# Shaping a minibinder against a PTS EIIB domain

A phenylalanine, flanked by prolines, threonines and arginines, marks this site on the PTS EIIB type-3 domain-containing protein of Marinithermofilum abyssi. The binder is an 81-residue helical miniprotein. All structures and effects here come from computation, not experiment.

Target: MERGNRFTAMDRPIRAAILCTMGTTSRCLAEKIQTAAGAHGIPLQISAASVAEFEEIAPELDVLLLEPQVRHHQKSFAKTAALYGLPLAVVEPRAFATMNGDRVLQQMLDLLKRDA

Starting binder and first lead: MDFEDFILDYSYFIDDILEFFENGLFRFDREDLENIRKIRKEFLKEFIKINPGSISDEEIESFKKVDKKFTEVIDKIERRL

Modelled complex:
């Protein structure tokens, strides 16, 4: 259990954000992801933020997600994210359409593991 | 949040689902549709919370108009199952 769940042994929570244009769907999804993380014993701080906040929050994040609706920003944001070593991806369309917090959490964890 | 922000978010979400369906980004199944119906109920709960006890006729009509589009999108998906 201890070795197979290194994320639960972290000293601080994973810091994540979902970027959006508005806030309702991203706040709903963030809550679902937070619930999934709690169920797996993974310390997580996740919030919804607008695309306008990206430059301010990027230095403080471990992982970044984009709603599918703002995916046209992905190329631009990836340049800045690379400067901070910040993995980013667009939320999978099915997971977004169904607000599947467990699936998005797994997507986030896979991103974090790629640089391990 | 106020009603104007809420109704735009709801409309955008419905448009996204329609786009995913029409462009075939993935194949919807019955479980997906059941979860989408649950999310629609959550939007209704959020609508009621905005102005508890004082929802205007204009807000009700705006919500119904957008929500009718969700019914149409759900029906489109269901016919394809």
């Amino acid at each position: 259990m201890e070795r197979g769940n290194r994320f639960t042994a972290m000293d601080r929570p994973i810091r994540a954000a979902i970027l959006c244009t508005m806030g309702t769907t991203s706040r709903c999804l963030a809550e679902k992801i937070q619930t999934a993380a709690g169920a797996h014993g993974i310390p997580l701080q996740i919030s919804a933020a607008s695309v306008a906040e990206f430059e301010e929050i990027a230095p403080e994040l471990d992982v970044l997600l984009l709603e599918p609706q703002v995916r046209h920003h992905q190329k631009s944001f990836a340049k800045t994210a690379a400067l901070y070593g910040l993995p980013l991806a667009v939320v999978e369309p099915r997971a977004f359409a169904t607000m599947n917090g467990d699936r998005v959490l797994q997507q986030m964890l896979d991103l974090l593991k790629r640089d391990a | 949040m106020d009603f104007e922000d809420f109704i735009l978010d709801y409309s955008y979400f419905i448009d996204d689902i329609l786009e995913f369906f029409e462009n075939g980004l993935f194949r919807f199944d019955r479980e997906d549709l059941e979860n989408i119906r649950k999310i629609r109920k959550e939007f209704l709960k959020e609508f009621i919370k905005i102005n508890p006890g004082s929802i205007s006729d204009e807000e009700i009509e705006s919500f119904k108009k957008v929500d009718k589009k969700f019914t149409e999108v759900i029906d489109k998906i269901e016919r394809r199952l």

Each variant adds binder mutations to the current lead and is compared with it.

## Variant 1

Q: Does E19D+D32A+N35V strengthen the binder's hold?

A: No, predicted binding weakens, and the pose is uncertain. In the lead, E19 and D32 form salt bridges with target R71 and R94, while N35 touches target T98. Shortening one acid and removing the other may undermine that pairing.

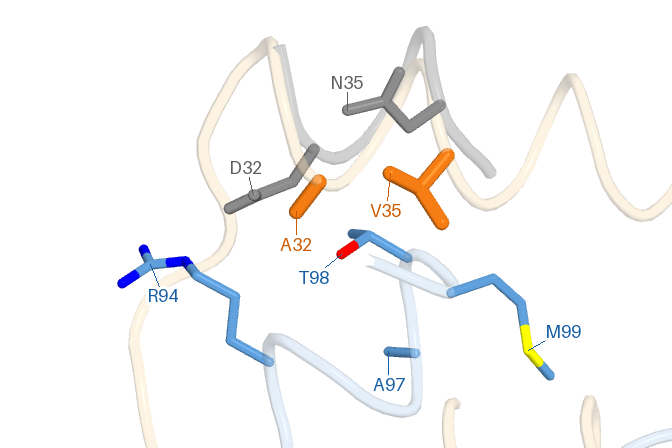
D32A and N35V on the earlier pose near target R94 and T98, with old side chains gray, new ones orange and target residues blue. In every panel, a dashed line is a polar contact in that particular model; the text counts only contacts that most of the models share.

## Variant 2

Q: Is binding impaired by D9N+Y12F+I36L?

A: Yes, the prediction is weaker, with no reliable pose. D9 loses the charge it brings to hydrogen bonds with target G23 and T24. Y12, against target M22 and Q69, loses its hydroxyl, while I36 only grazes the target. Their effects cannot be separated.

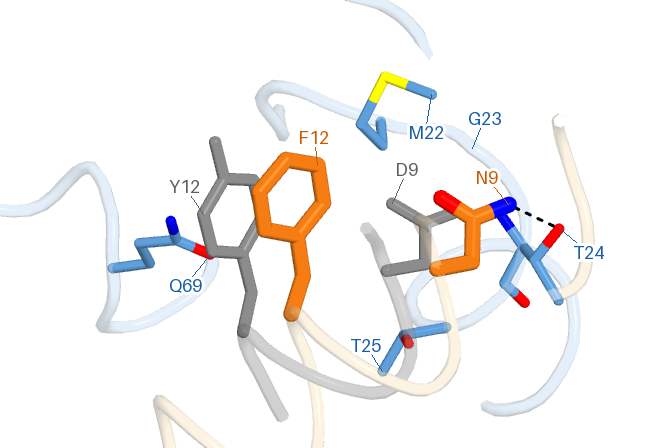
D9N and Y12F near target M22, T24 and Q69.

## Variant 3

Q: Does M1F+I36V+F43Y cost any binding?

A: Yes, predicted binding drops and the placement is unclear. The lead's M1 and F43 both touch target T24, so larger replacements might crowd it.

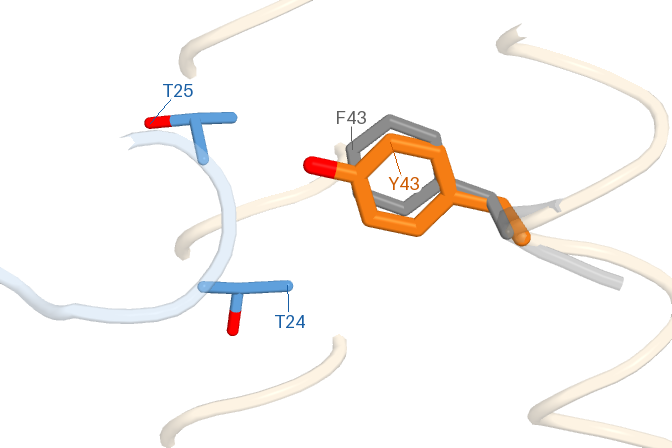
F43Y on the earlier pose beside target T24 and T25.

## Variant 4

Q: True or false: F20H+F26L+R27A would cost the binder some binding.

A: True, the predicted loss is large, with no dependable pose. The lead's F20 nestles among target P68, P93, F96 and A97, and F26 covers target P93 and R94. Polar histidine and smaller leucine probably suit this largely nonpolar patch poorly. Binder R27 bonds through its backbone, which alanine retains.

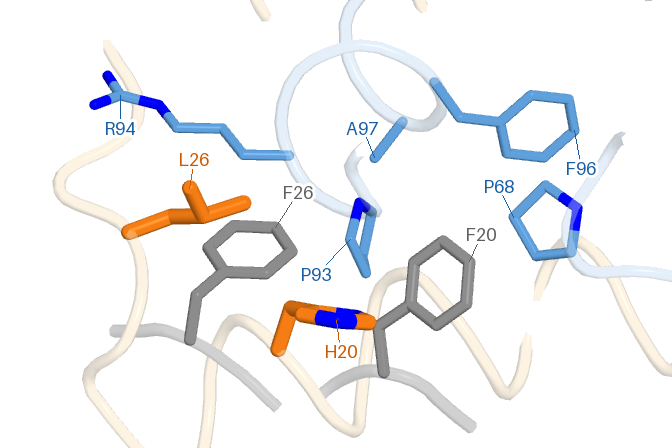
F20H and F26L near target P68, P93 and F96.

## Variant 5

Q: Does the D16E variant hold on more tightly?

A: Seemingly not; its predicted grip loosens and its pose is doubtful. D16, in helix 1, lies against target F96. The charge is unchanged, so the extra length is the likely problem.

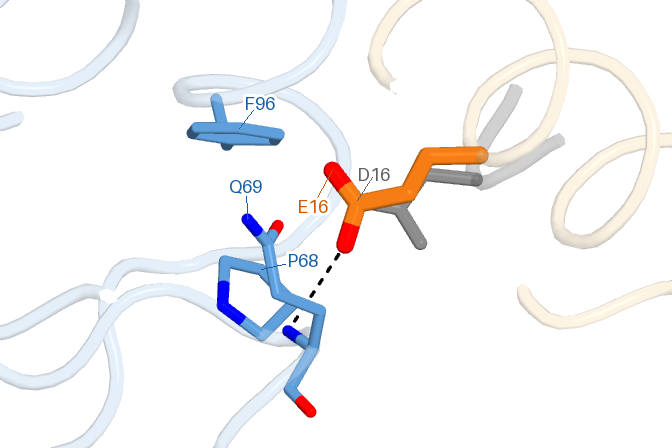
D16E near target Q69 and F96.

## Variant 6

Q: Does Y12L+R27Y+N35Y strengthen binding?

A: No, modelled binding weakens, without a settled pose. Leucine removes the ring beside target M22 and Q69, and tyrosines add bulk near target R94 and T98. Any of these could contribute.

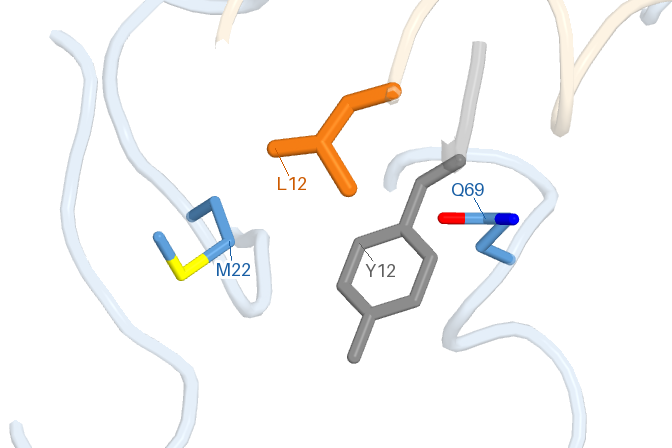
Y12L near target M22 and Q69.

## Variant 7

Q: Is binding impaired by E19L+F20V+I39V?

A: Yes, severely in the prediction, and the pose is unreliable. Leucine cannot replace E19's salt bridge to target R71, and valine probably underfills F20's space beside target F96. I39, against target T98 and M99, shrinks too.

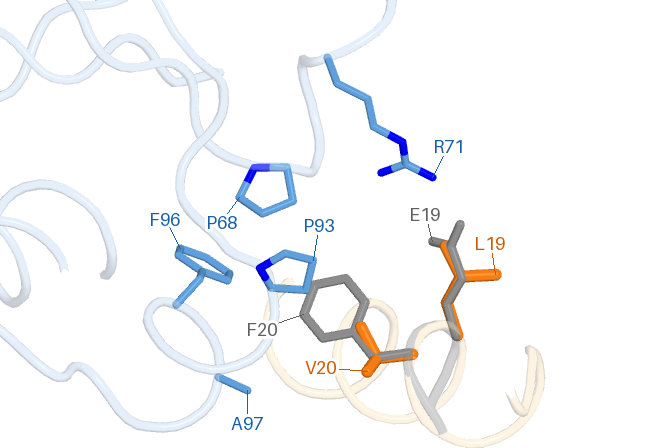
F20V and E19L on the earlier pose near target R71 and F96.

## Variant 8

Q: Does L25M+R27W+F43A cost any binding?

A: No, predicted binding roughly holds, though the lead stays. M25 still touches target P93, and W27 keeps the backbone hydrogen bond to target R94, suggesting that side chain matters little. A43 gives up target T24 and T25, while D9's bond to the target T24 backbone and Y12's contact with target Q69 also disappear.

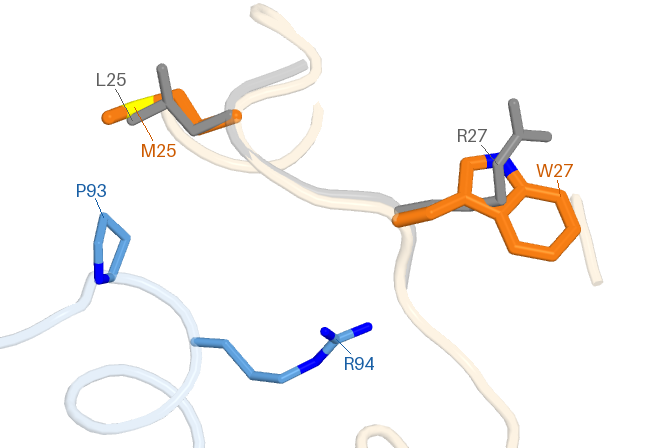
L25M and R27W beside target P93 and R94.

## Variant 9

Q: True or false: D16E+E19D+L25Y would cost some binding.

A: True, predicted binding falls and the pose is unresolved. D16E is already unfavorable alone, so the shorter acid facing target R71 and the ring facing target P93 cannot be judged.

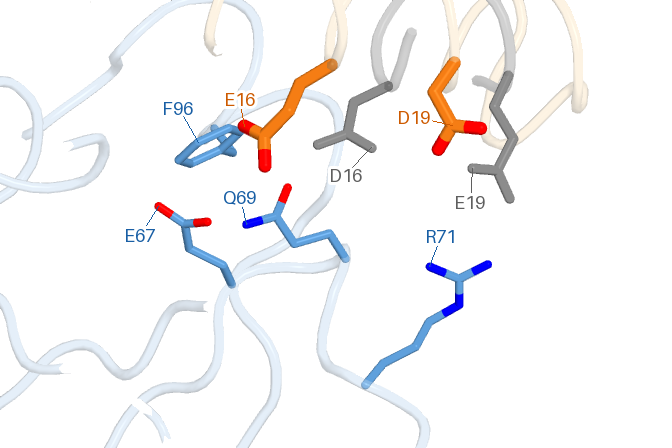
D16E and E19D near target R71 and F96.

## Variant 10

Q: Does the Y12F+E46D+D75S variant hold on more tightly?

A: Seemingly yes; predicted binding improves, making this the current lead. F12 trades target M22 for T21, stays against target Q69 and adds a backbone hydrogen bond to it. D46 just brushes target T24, and position 75 remains out of steady contact. Y12F is a plausible contributor, but it is not isolated and also appears in the weaker variant 2.

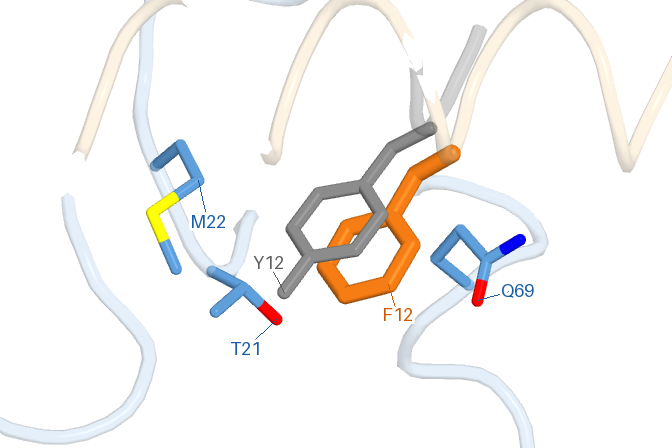
Y12F near target T21, M22 and Q69.

## Variant 11

Q: Does D29H strengthen binding?

A: No, predicted binding falls sharply, leaving no trustworthy pose. In the current lead, loop residue D29 forms a salt bridge with target R94. Histidine lacks the negative charge, which likely explains the loss.

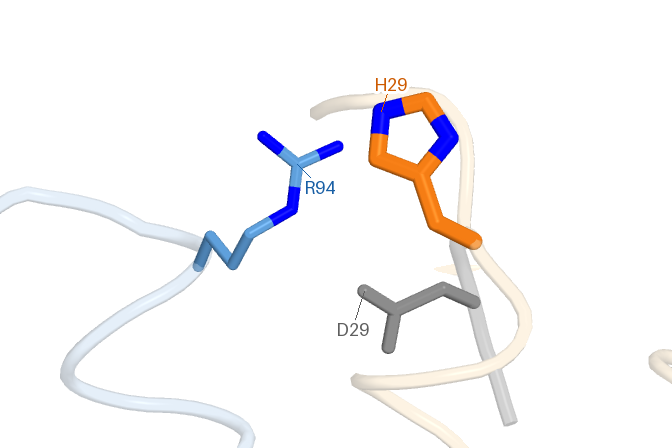
D29H beside target R94.

## Variant 12

Q: Is binding impaired by D9L?

A: Yes, the predicted damage is large and the pose uncertain. D9 hydrogen-bonds to target T24 and T25, including their backbone. Leucine's side chain cannot, and probably covers polar groups without satisfying them.

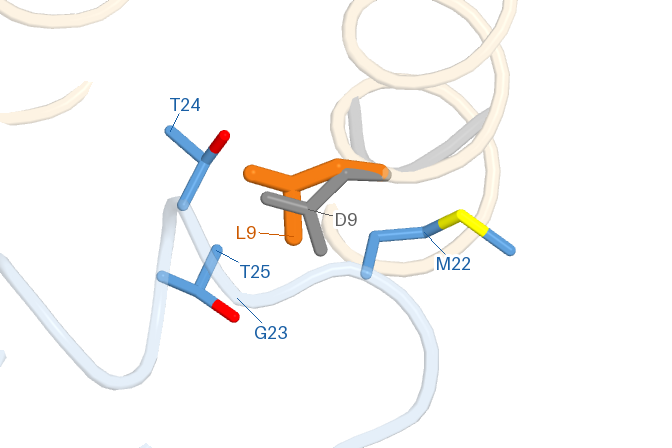
D9L on the earlier pose near target T24 and T25.

## Variant 13

Q: Does I39V cost any binding?

A: No, predicted binding gains, and the mutation is carried forward. Valine in helix 2 keeps isoleucine's contacts with target T98 and M99. D32 now rests against target R94, while F12 leaves target Q69. The smaller side chain may let the helix settle better, which also points to the other mutations behind variant 7's loss.

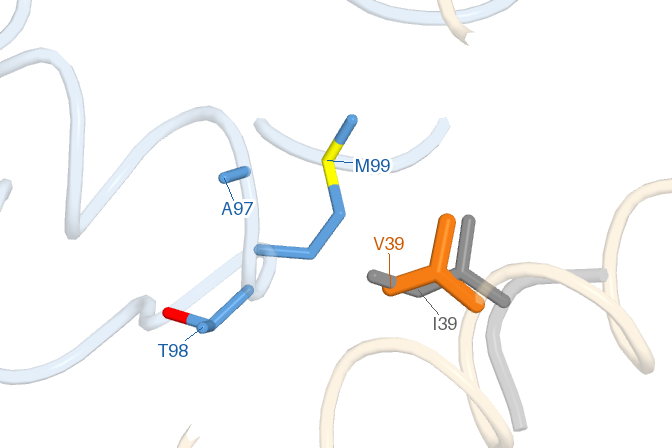
I39V near target T98 and M99.

## Variant 14

Q: True or false: D16S+D32A+P52K would cost some binding.

A: True, predicted binding drops steeply, with no convincing pose. The lead's D16 hydrogen-bonds to target Q69, and P52 makes no steady contact. Removing D32's salt bridge to target R94 is a likely cause, as in variant 1, though neither isolates it.

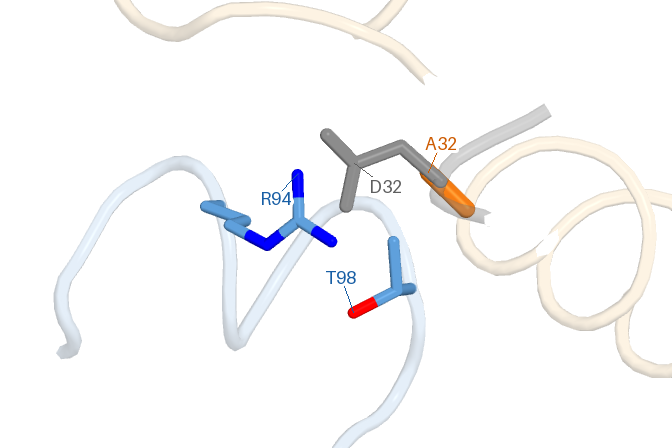
D32A near target R94 and T98.

## Variant 15

Q: Does the D9S+D16S+N23E variant hold on more tightly?

A: Seemingly yes; the prediction improves, and this becomes the current lead. S9 hydrogen-bonds to target T24, replacing D9's bond to the target T25 backbone. S16 keeps the bond to target Q69 but leaves F96. Position 23, previously without steady contact, gains a salt bridge to target R71. F12 meets target T25, while M1 and F13 lose target T24 and F96, respectively. Small polar residues and better charge pairing may share the credit.

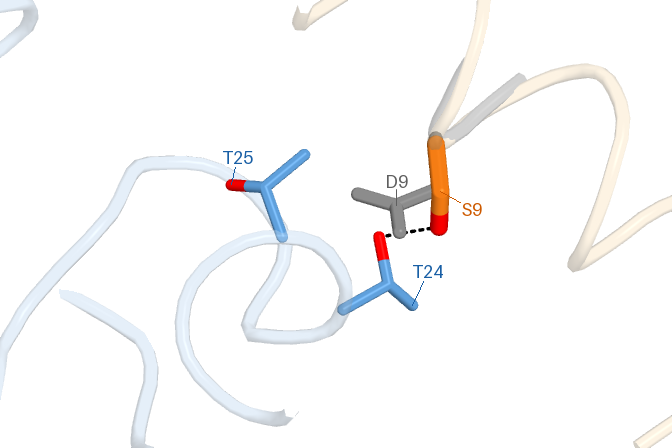
D9S near target T24 and T25, with the old binder laid onto the new pose.

## Variant 16

Q: Does S9G+F12I+E42N strengthen binding?

A: No, computed binding weakens. Glycine loses the hydrogen bond to target T24, and S16 loses target Q69. I12 keeps target T25 and adds M22, F13 regains target F96, and position 42 still only skims target K32. The added packing apparently does not repay the lost hydrogen bonds.

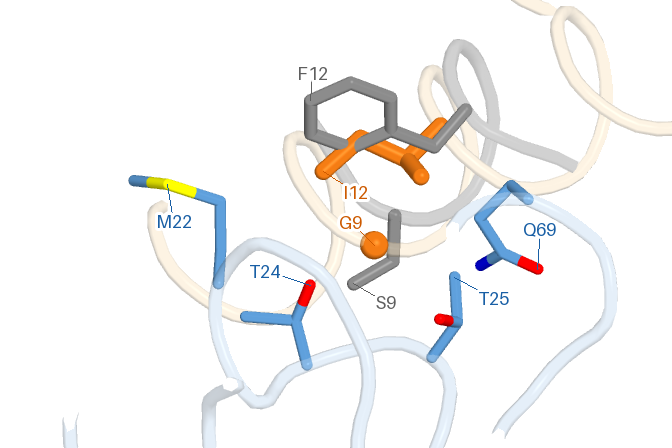
F12I and S9G near target M22, T24 and T25.

## Variant 17

Q: Is binding impaired by S16T?

A: Yes, predicted binding is impaired. Threonine keeps the hydrogen bond to target Q69, and both it and F13 gain contact with target F96. These contacts do not explain the decline, though D16E also suggests limited room here.

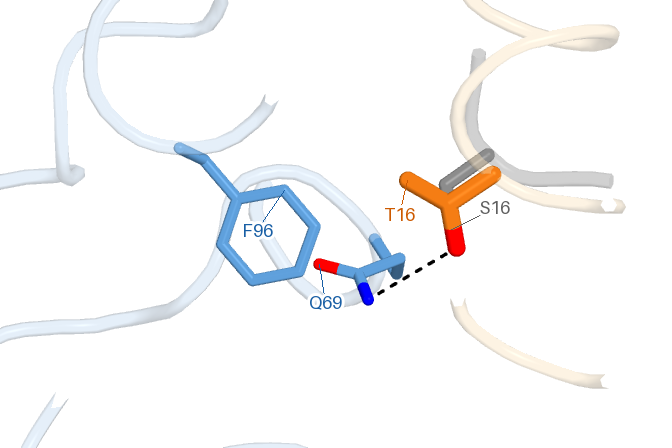
S16T beside target Q69 and F96.

## Variant 18

Q: Does F12V+N35K+I36D cost any binding?

A: Yes, a great deal by prediction, and the pose is doubtful. Valine removes the ring against target T25, while charges replace N35 against target T98 and I36 against target A97. Burying aspartate beside that alanine may be especially costly.

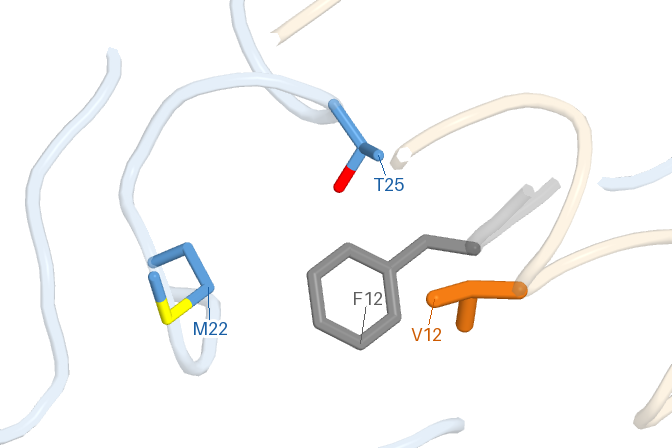
F12V on the earlier pose near target M22 and T25.

## What this target wants

Variant 15 is the best design, carrying D9S+Y12F+D16S+N23E+I39V+E46D+D75S. Its predicted binding is far better than the start's, and its interface is modelled with confidence.

Final binder: MDFEDFILSYSFFIDSILEFFEEGLFRFDREDLENIRKVRKEFLKDFIKINPGSISDEEIESFKKVDKKFTEVISKIERRL

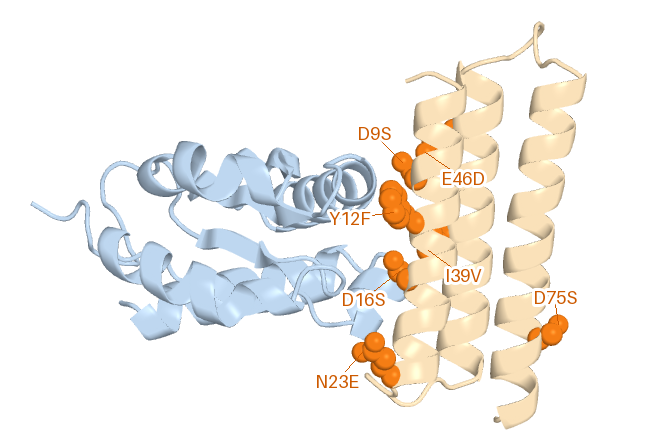
The final complex, with the target pale blue, the binder pale orange and side chains differing from the start as orange spheres.

The predictions favor a nonpolar center: binder F13, I17, F20, F26 and I36 over target P68, P93, F96, A97 and M99, with valine preferred to isoleucine at 39. Around it, they favor acids at binder 19 and 23 for target R71, and at 29 and 32 near target R94. Small hydrogen-bonding residues suit binder 9 and 16, facing target T24 and Q69, with phenylalanine at 12 between them. Binder 27 contributes through its backbone and seems tolerant.

Single mutations argue against leucine at 9, added bulk at 16 and histidine at 29. Combined mutations suggest, less firmly, avoiding smaller replacements for the binder's interface rings at 12, 20 and 26, loss of the acids at 19 and 32, and a charge at 36.